# Editing a minibinder against an Agaricaceae inhibitor I9 domain-containing protein

The target is an inhibitor I9 domain-containing protein from Agaricaceae.

Target sequence: MLNRYIVVFKETASEGQIEQYIDRLIAEGGKIHANYDALFKGFSAFVPDSLVQLFAQDDLIDYIEADGVVTIQS

Starting binder sequence: SISLADAVDRFVELMMEFLRAVVAEGDFDKADRLIDEIRRYLPIVRRLSPRRRRKLDRIVNKGLRLKRRAERRFGYRRNQ

Predicted structure:
């Protein structure tokens, strides 16, 4: 089962390292939803459960957060 | 209500539209509307990256400085 996550990298992560993560994600059956690289190092993606714990433990990852419902104040 | 990822996606889209409005289009009425919308999403996006909160604030503040500089060059007034 694939759930959507927001993945944010530390500033020390190189573009090449991030590309390797994206490649691994796709190889494991995941899918990028949106890439935020224009503003910061991160993306939202559908991440297989097998990779979520690996991403969460990696020193290059600042944080990973599961998608959820939020309220926007008007 | 919206999903968290959709809120982040919308924030990124709005920031890119704002930068285009200021830098490429010179449409400062559009830029003003975009800033108001962006501010609604800032609290959510800043939660997602607490270590990067200062960087996000710097990006937004840089965009605002670019807008004010462009406005002076073209003689734009906010209420015009």

All structures and outcomes here are computed by a structural model, so they are plausible predictions that no measurement has verified.

## R52M + I59V

With R52M + I59V, the mutant scores far above the starting design, which has no reliable pose. Both positions lie in binder helix 3, where Met52 now rests on target Phe40 and Val59 on target Leu39 and Phe40. Methionine plausibly suits this greasy loop better than a charged arginine, though neither edit is tested alone. Both are kept, and the mutant becomes the reference, the running best used for comparison.

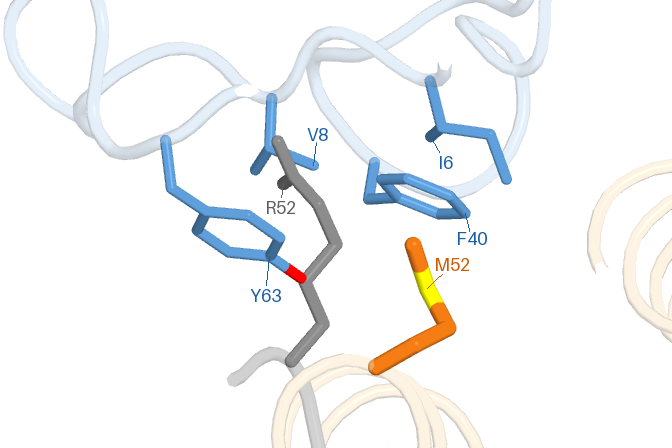
R52M near target Ile6, Val8, Phe40 and Tyr63, with the old binder laid onto the new pose; the old side chain is gray, the new one orange and the target's residues blue. Here and below, any dashes link polar atoms that lie close in one sampled model; only those that persist from model to model count as bonds in the text.

## D9G + S49M

D9G + S49M comes out behind in the prediction and is dropped. In binder helix 1, Asp9 hydrogen-bonds to target His33 and Tyr36, whereas glycine only grazes Tyr36. In a binder loop, Met49 trades serine's hydrogen bond to target Glu65 for packing on target Ile6 and Tyr63. The new contacts apparently fail to repay the lost polar ones.

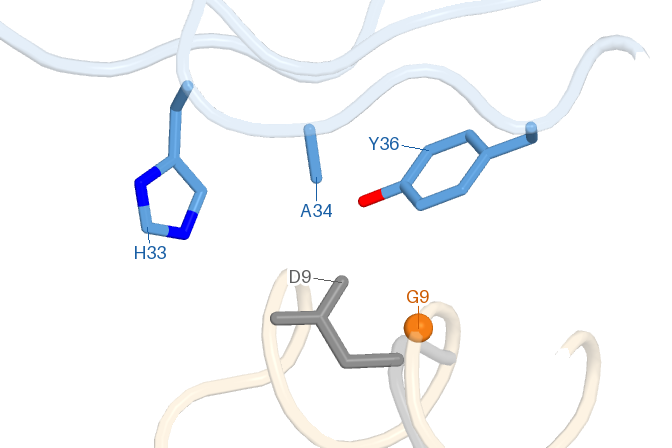
D9G beside target His33, Ala34 and Tyr36.

## A5G + V59I

The A5G + V59I mutant is a much poorer predicted binder, so the reference stands. In binder helix 1, Gly5 keeps the backbone hydrogen bond to target Asp67 but loses alanine's packing on target Arg4. Binder Ile59 touches the same target residues as valine, yet binder Val8 and Leu56 both leave target Phe40. Either edit could be responsible.

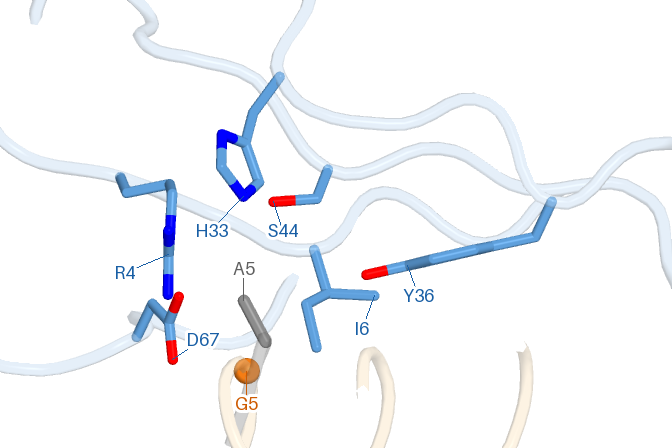
A5G among target Arg4, Ile6, His33, Tyr36, Ser44 and Asp67.

## F11L + K55W

F11L + K55W scores far below the reference and is discarded. Binder Phe11 only brushes target Leu39, and leucine makes no lasting contact. In helix 3, binder Lys55 lies against target Val8 and Phe40 and forms a salt bridge with target Glu11. Tryptophan keeps only Val8 of these, turning toward target Asp62 and Tyr63. Lysine's greasy stem and charged tip probably suit this mixed site better.

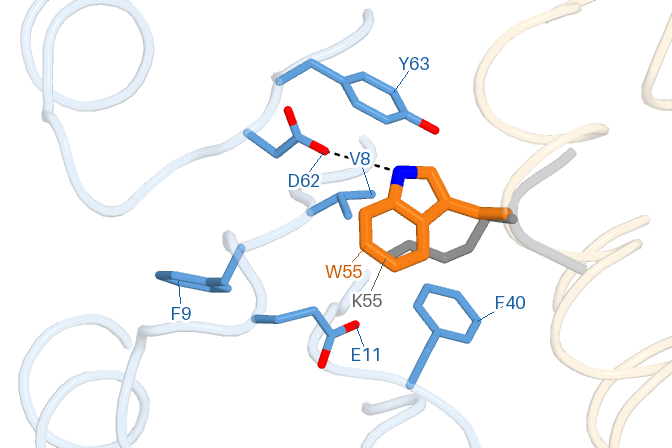
K55W with target Val8, Phe9, Glu11, Phe40, Asp62 and Tyr63.

## L4F

On its own, L4F is predicted to bind far more weakly and is not kept. Binder Leu4, early in helix 1, packs against target Ile6 and Glu65, with a backbone hydrogen bond to target Asp67. Phenylalanine retains all this and adds contacts with target Asp67 and Gly68, while binder Val8 shifts from target Phe40 to Ile6. The contacts do not explain the drop, though the ring may fit awkwardly.

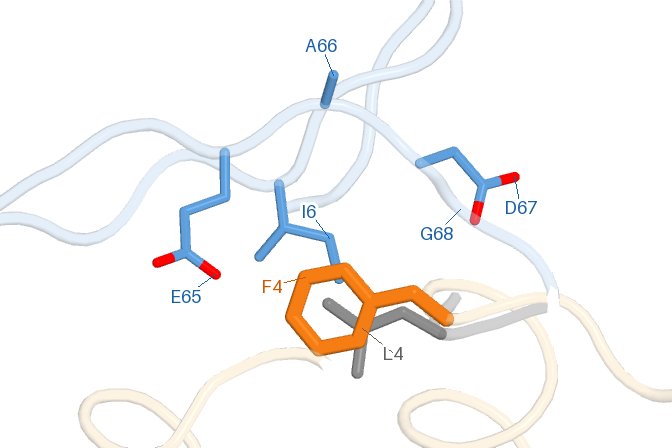
L4F against target Ile6, Glu65, Ala66, Asp67 and Gly68.

## V8P + R51F

The prediction puts V8P + R51F far behind, with no dependable pose, and the reference stays. Binder Val8 normally sits against target Tyr36 and Phe40, while binder Arg51, in helix 3, pairs with target Asp62 and leans on target Tyr63. Proline is likely to distort helix 1 and phenylalanine cannot form the salt bridge, so either could undo the docking.

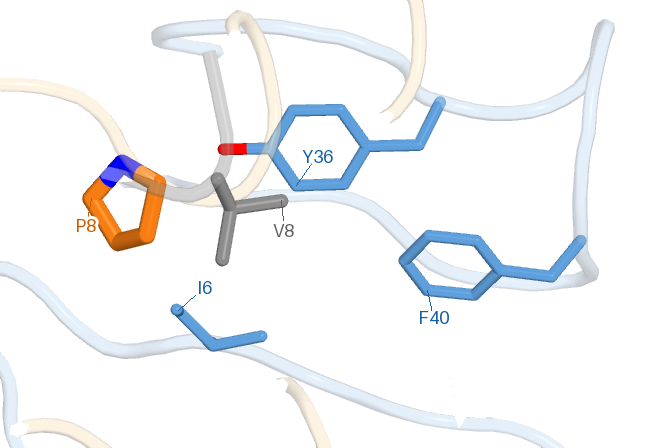
V8P near target Ile6, Tyr36 and Phe40, with the mutant laid onto the reference's pose.

## L48S + S49L

L48S + S49L is a far poorer predicted binder and is set aside. Binder Leu48, in helix 2, has no stable target contact, and serine merely skims target Val70. Binder Leu49 packs on target Tyr63 and Glu65 but loses serine's hydrogen bond to the latter. As with Met49, a greasy group may be a poor partner for that carboxylate.

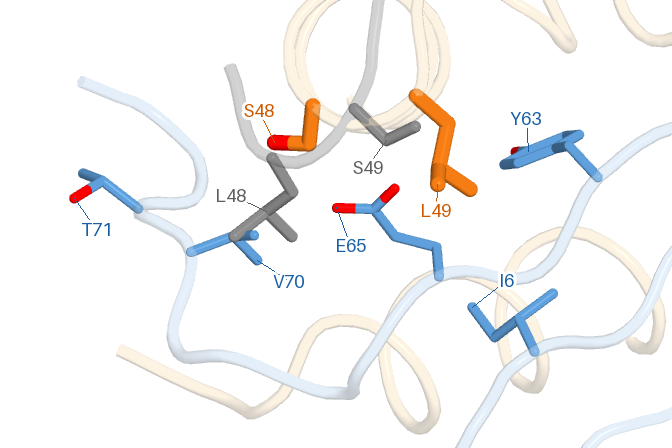
S49L and L48S near target Ile6, Tyr63, Glu65, Val70 and Thr71.

## A5G

Alone, A5G scores far below the reference, which is unchanged. Binder Gly5 again holds the backbone bond to target Asp67 and loses the packing on target Arg4. This edit is therefore enough for a large loss without V59I, probably because glycine both leaves a gap and loosens the start of the helix.

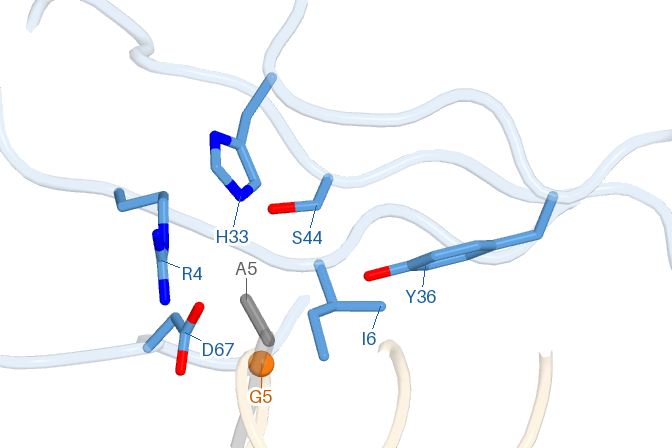
A5G with target Arg4, Ile6, His33, Tyr36, Ser44 and Asp67.

## L4Q + V12E

The L4Q + V12E mutant comes out far behind in the prediction and is dropped. Binder Gln4 abandons target Ile6 and Glu65 for Gly68 and Val70. In helix 1, binder Glu12 keeps valine's contacts with target Tyr36 and Leu39 and adds a hydrogen bond to the Leu39 backbone, but brings its charge near target Asp37. Binder Asp9 and Ser49 also lose their hydrogen bonds. Both sites seem to prefer hydrophobic side chains.

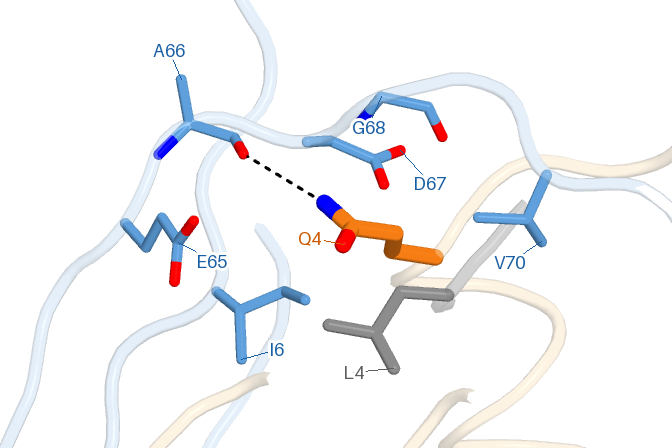
L4Q beside target Ile6, Glu65, Ala66, Asp67, Gly68 and Val70.

## A5M + M15H

A5M + M15H is predicted to bind more weakly and is not carried forward. Binder Met5 reaches beyond target Arg4 to His33, Ser44 and Asp67, while binder His15, further along helix 1, touches target Leu39 as methionine does. Binder Ser3 loses a hydrogen bond to target Arg4. Met5 may be too long, or histidine too polar for a leucine partner; the pair cannot tell us which.

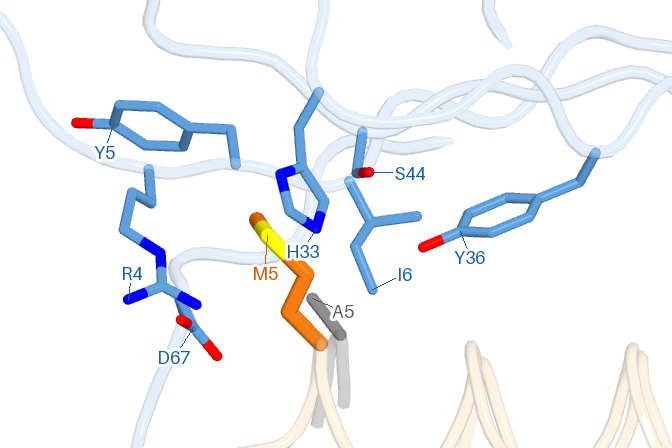
A5M among target Arg4, Tyr5, Ile6, His33, Tyr36, Ser44 and Asp67.

## V8A + L56Y

With V8A + L56Y, the mutant scores far below the reference and is discarded. Binder Ala8 still reaches target Tyr36 but no longer Phe40. In helix 3, binder Leu56 also packs on that phenylalanine, whereas tyrosine finds no lasting partner. Binder Val12 picks up the ring, apparently without making good the loss.

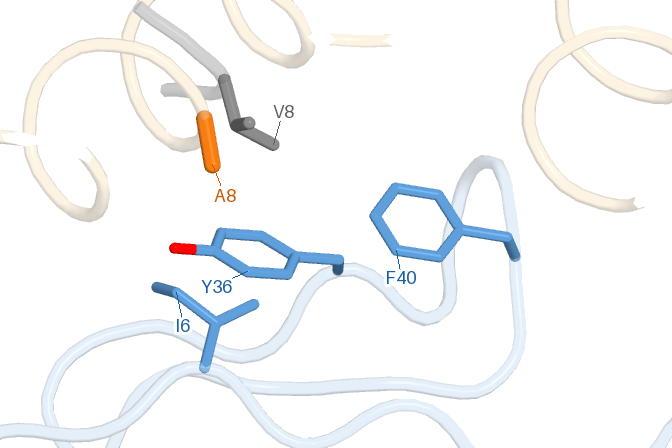
V8A near target Ile6, Tyr36 and Phe40.

## S1H + M16L

S1H + M16L makes a much poorer predicted binder, leaving the reference in place. At the binder's N-terminus, Ser1 hardly touches target Val70 and Thr71, and histidine settles on target Val69. In helix 1, binder Met16 spans target Ala38 and Leu39, but leucine reaches only Leu39. The shorter reach may matter, though these modest changes hardly explain so large a drop.

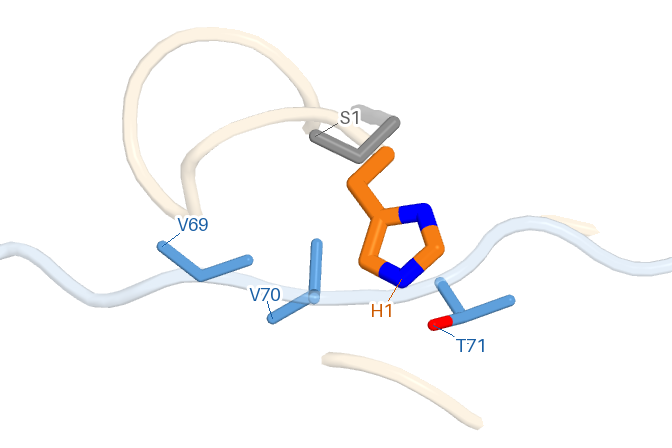
S1H beside target Val69, Val70 and Thr71.

## L48Q + V60L

L48Q + V60L comes out ahead in the prediction and becomes the reference. Where binder Leu48 has no stable contact, glutamine hydrogen-bonds to the backbone of target Gly68 and lies against target Val70. Binder position 60, in helix 3, stays off the target with either residue. Gln48 is the more visible explanation, but Leu60 could act within the binder. Binder Val8 also moves from target Phe40 to Ile6, so that shift, seen in several losing mutants, need not be harmful.

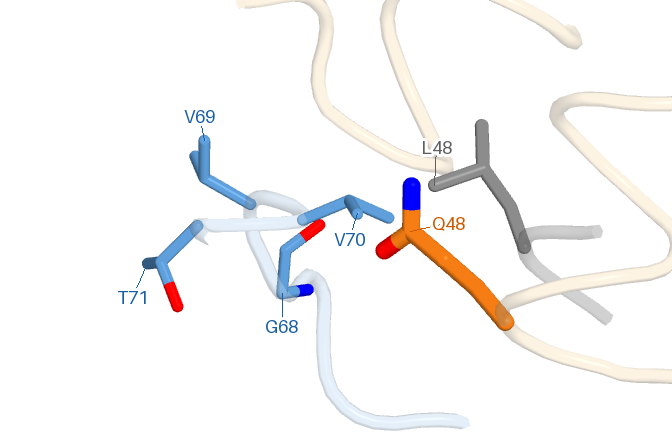
L48Q with target Gly68, Val69, Val70 and Thr71.

## A5V

The single edit A5V is predicted to bind more tightly, and this mutant becomes the reference. Binder Val5 keeps alanine's packing on target Arg4 and Ile6 and its backbone bond to target Asp67, and adds packing on target Ser44 and Asp67. A compact branched group seems to fill space that glycine and alanine leave empty, without methionine's length.

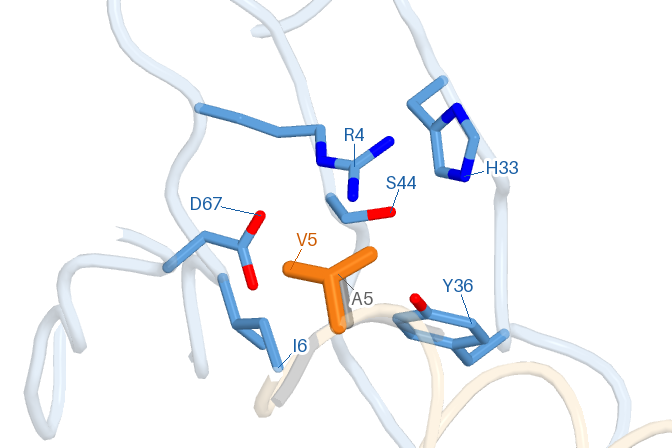
A5V among target Arg4, Ile6, His33, Tyr36, Ser44 and Asp67.

## L4M + K55R

L4M + K55R scores far below the new reference, yields no reliable pose and is dropped. Binder Leu4's hold on target Ile6 and Glu65 is no longer established, nor is binder Lys55's on target Glu11 and Phe40. Both edits preserve general chemistry, so shape may matter at one or both sites, but there are no contacts to show how.

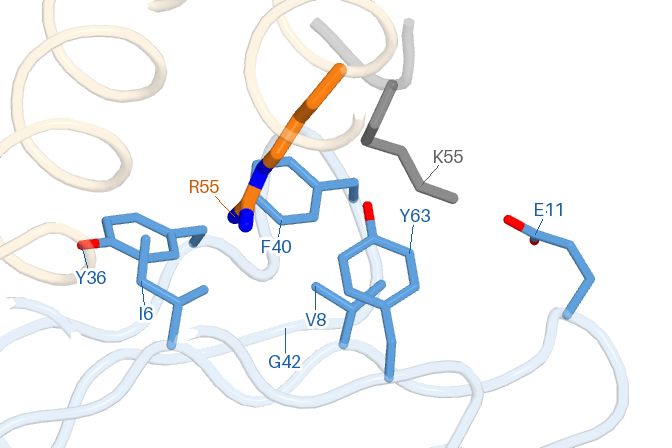
K55R near target Ile6, Val8, Glu11, Tyr36, Phe40, Gly42 and Tyr63, with the mutant laid onto the reference's pose.

## L56F

By itself, L56F is a poorer predicted binder and is not kept. Binder Leu56 rests on target Phe40, but phenylalanine, like tyrosine earlier, makes no persistent target contact. Binder Met52 also loses target Ile6. An aromatic ring apparently cannot take leucine's place in this packing.

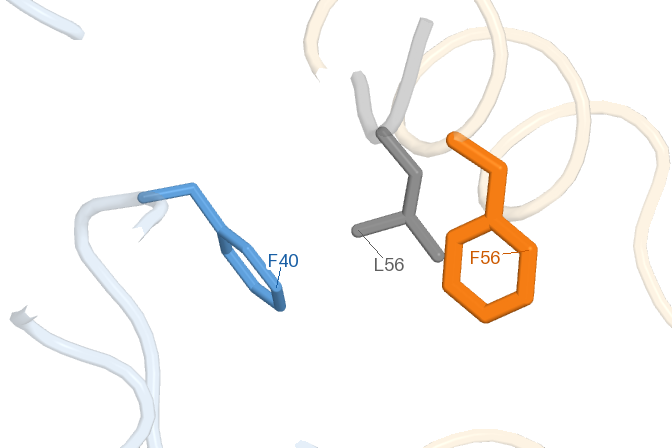
L56F and target Phe40.

## V12L + V59I

The prediction places V12L + V59I behind the reference, which stays. Binder Leu12 adds target Phe40 to valine's contacts with Tyr36 and Leu39, and binder Ile59 keeps valine's partners. However, binder Met15 loses target Leu39 and binder Leu56 loses target Phe40. The extra bulk may crowd neighbours off this loop.

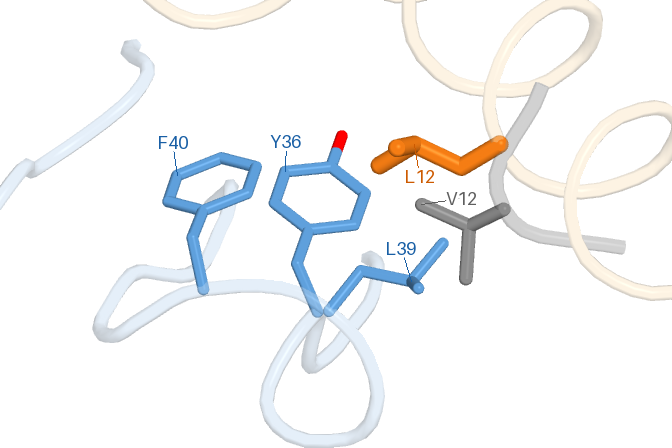
V12L against target Tyr36, Leu39 and Phe40.

## D6S

D6S scores about level with the reference and is not adopted. In helix 1, binder Asp6 forms a salt bridge with target Arg4, which serine only grazes, while binder Ser1 gains a hydrogen bond to the backbone of target Val70. The bridge either contributes little or is offset by that gain.

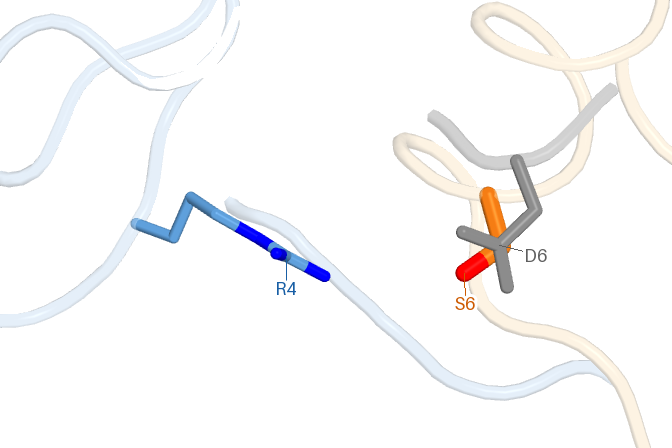
D6S beside target Arg4.

## V12I + R51E

V12I + R51E is predicted to bind far more weakly and is discarded. In the reference, binder Arg51 forms a salt bridge with target Glu65 and hydrogen-bonds through backbone to target Tyr63. Glutamate loses both and sets one negative charge near another. Binder Ile12 reaches target Phe40, while binder Leu56 and Val59 lose it. Repulsion and crowding could each contribute.

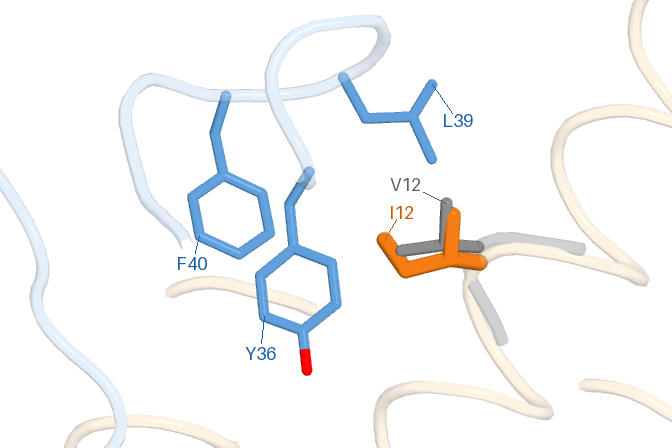
V12I against target Tyr36, Leu39 and Phe40.

## The design with R52M + I59V + L48Q + V60L + A5V

The best design overall carries these five edits. It scores far above the start, and its interface is confidently predicted.

Final binder sequence: SISLVDAVDRFVELMMEFLRAVVAEGDFDKADRLIDEIRRYLPIVRRQSPRMRRKLDRVLNKGLRLKRRAERRFGYRRNQ

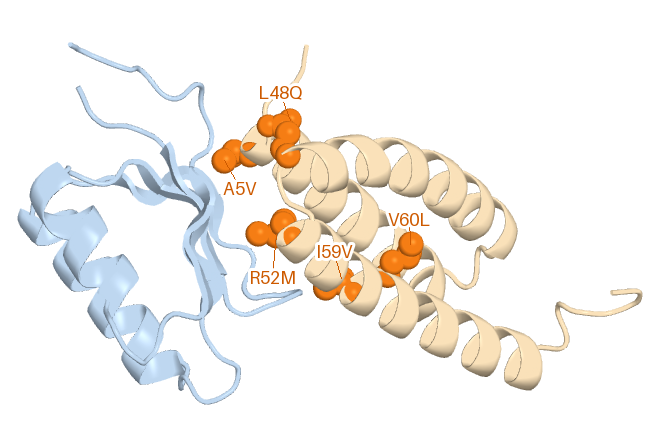
The whole final complex, with the target pale blue, the binder pale orange and the side chains that differ from the start as orange spheres.

## What this target wants from a binder

The predictions favor two helices laid across the target's strands and its Leu39 and Phe40 loop, with closely sized hydrophobic side chains. On binder helix 1, Leu4 and Val5 cover target Ile6 and bond through their backbones to target Asp67. Binder Val8 and Val12 meet target Tyr36, and binder Met15 and Met16 cover target Leu39. On binder helix 3, Met52 ends up on target Ile6 and Tyr63, while Leu56 and Val59 hold target Phe40.

Around this core, they favor matched polar partners: binder Asp9 for target His33 and Tyr36, binder Ser49 and Arg51 for target Glu65, and binder Lys55 for target Glu11. The charge of binder Asp6 appears dispensable.

The clearest things to avoid, each shown by a single edit, are glycine at binder position 5 and phenylalanine at 4 or 56. Paired edits argue more tentatively against proline in helix 1, extra bulk at binder positions 12 and 59, and acidic groups near target Asp37 or Glu65. Added contacts alone do not assure a gain: the predictions favor side chains that fill a gap while leaving their neighbours in place.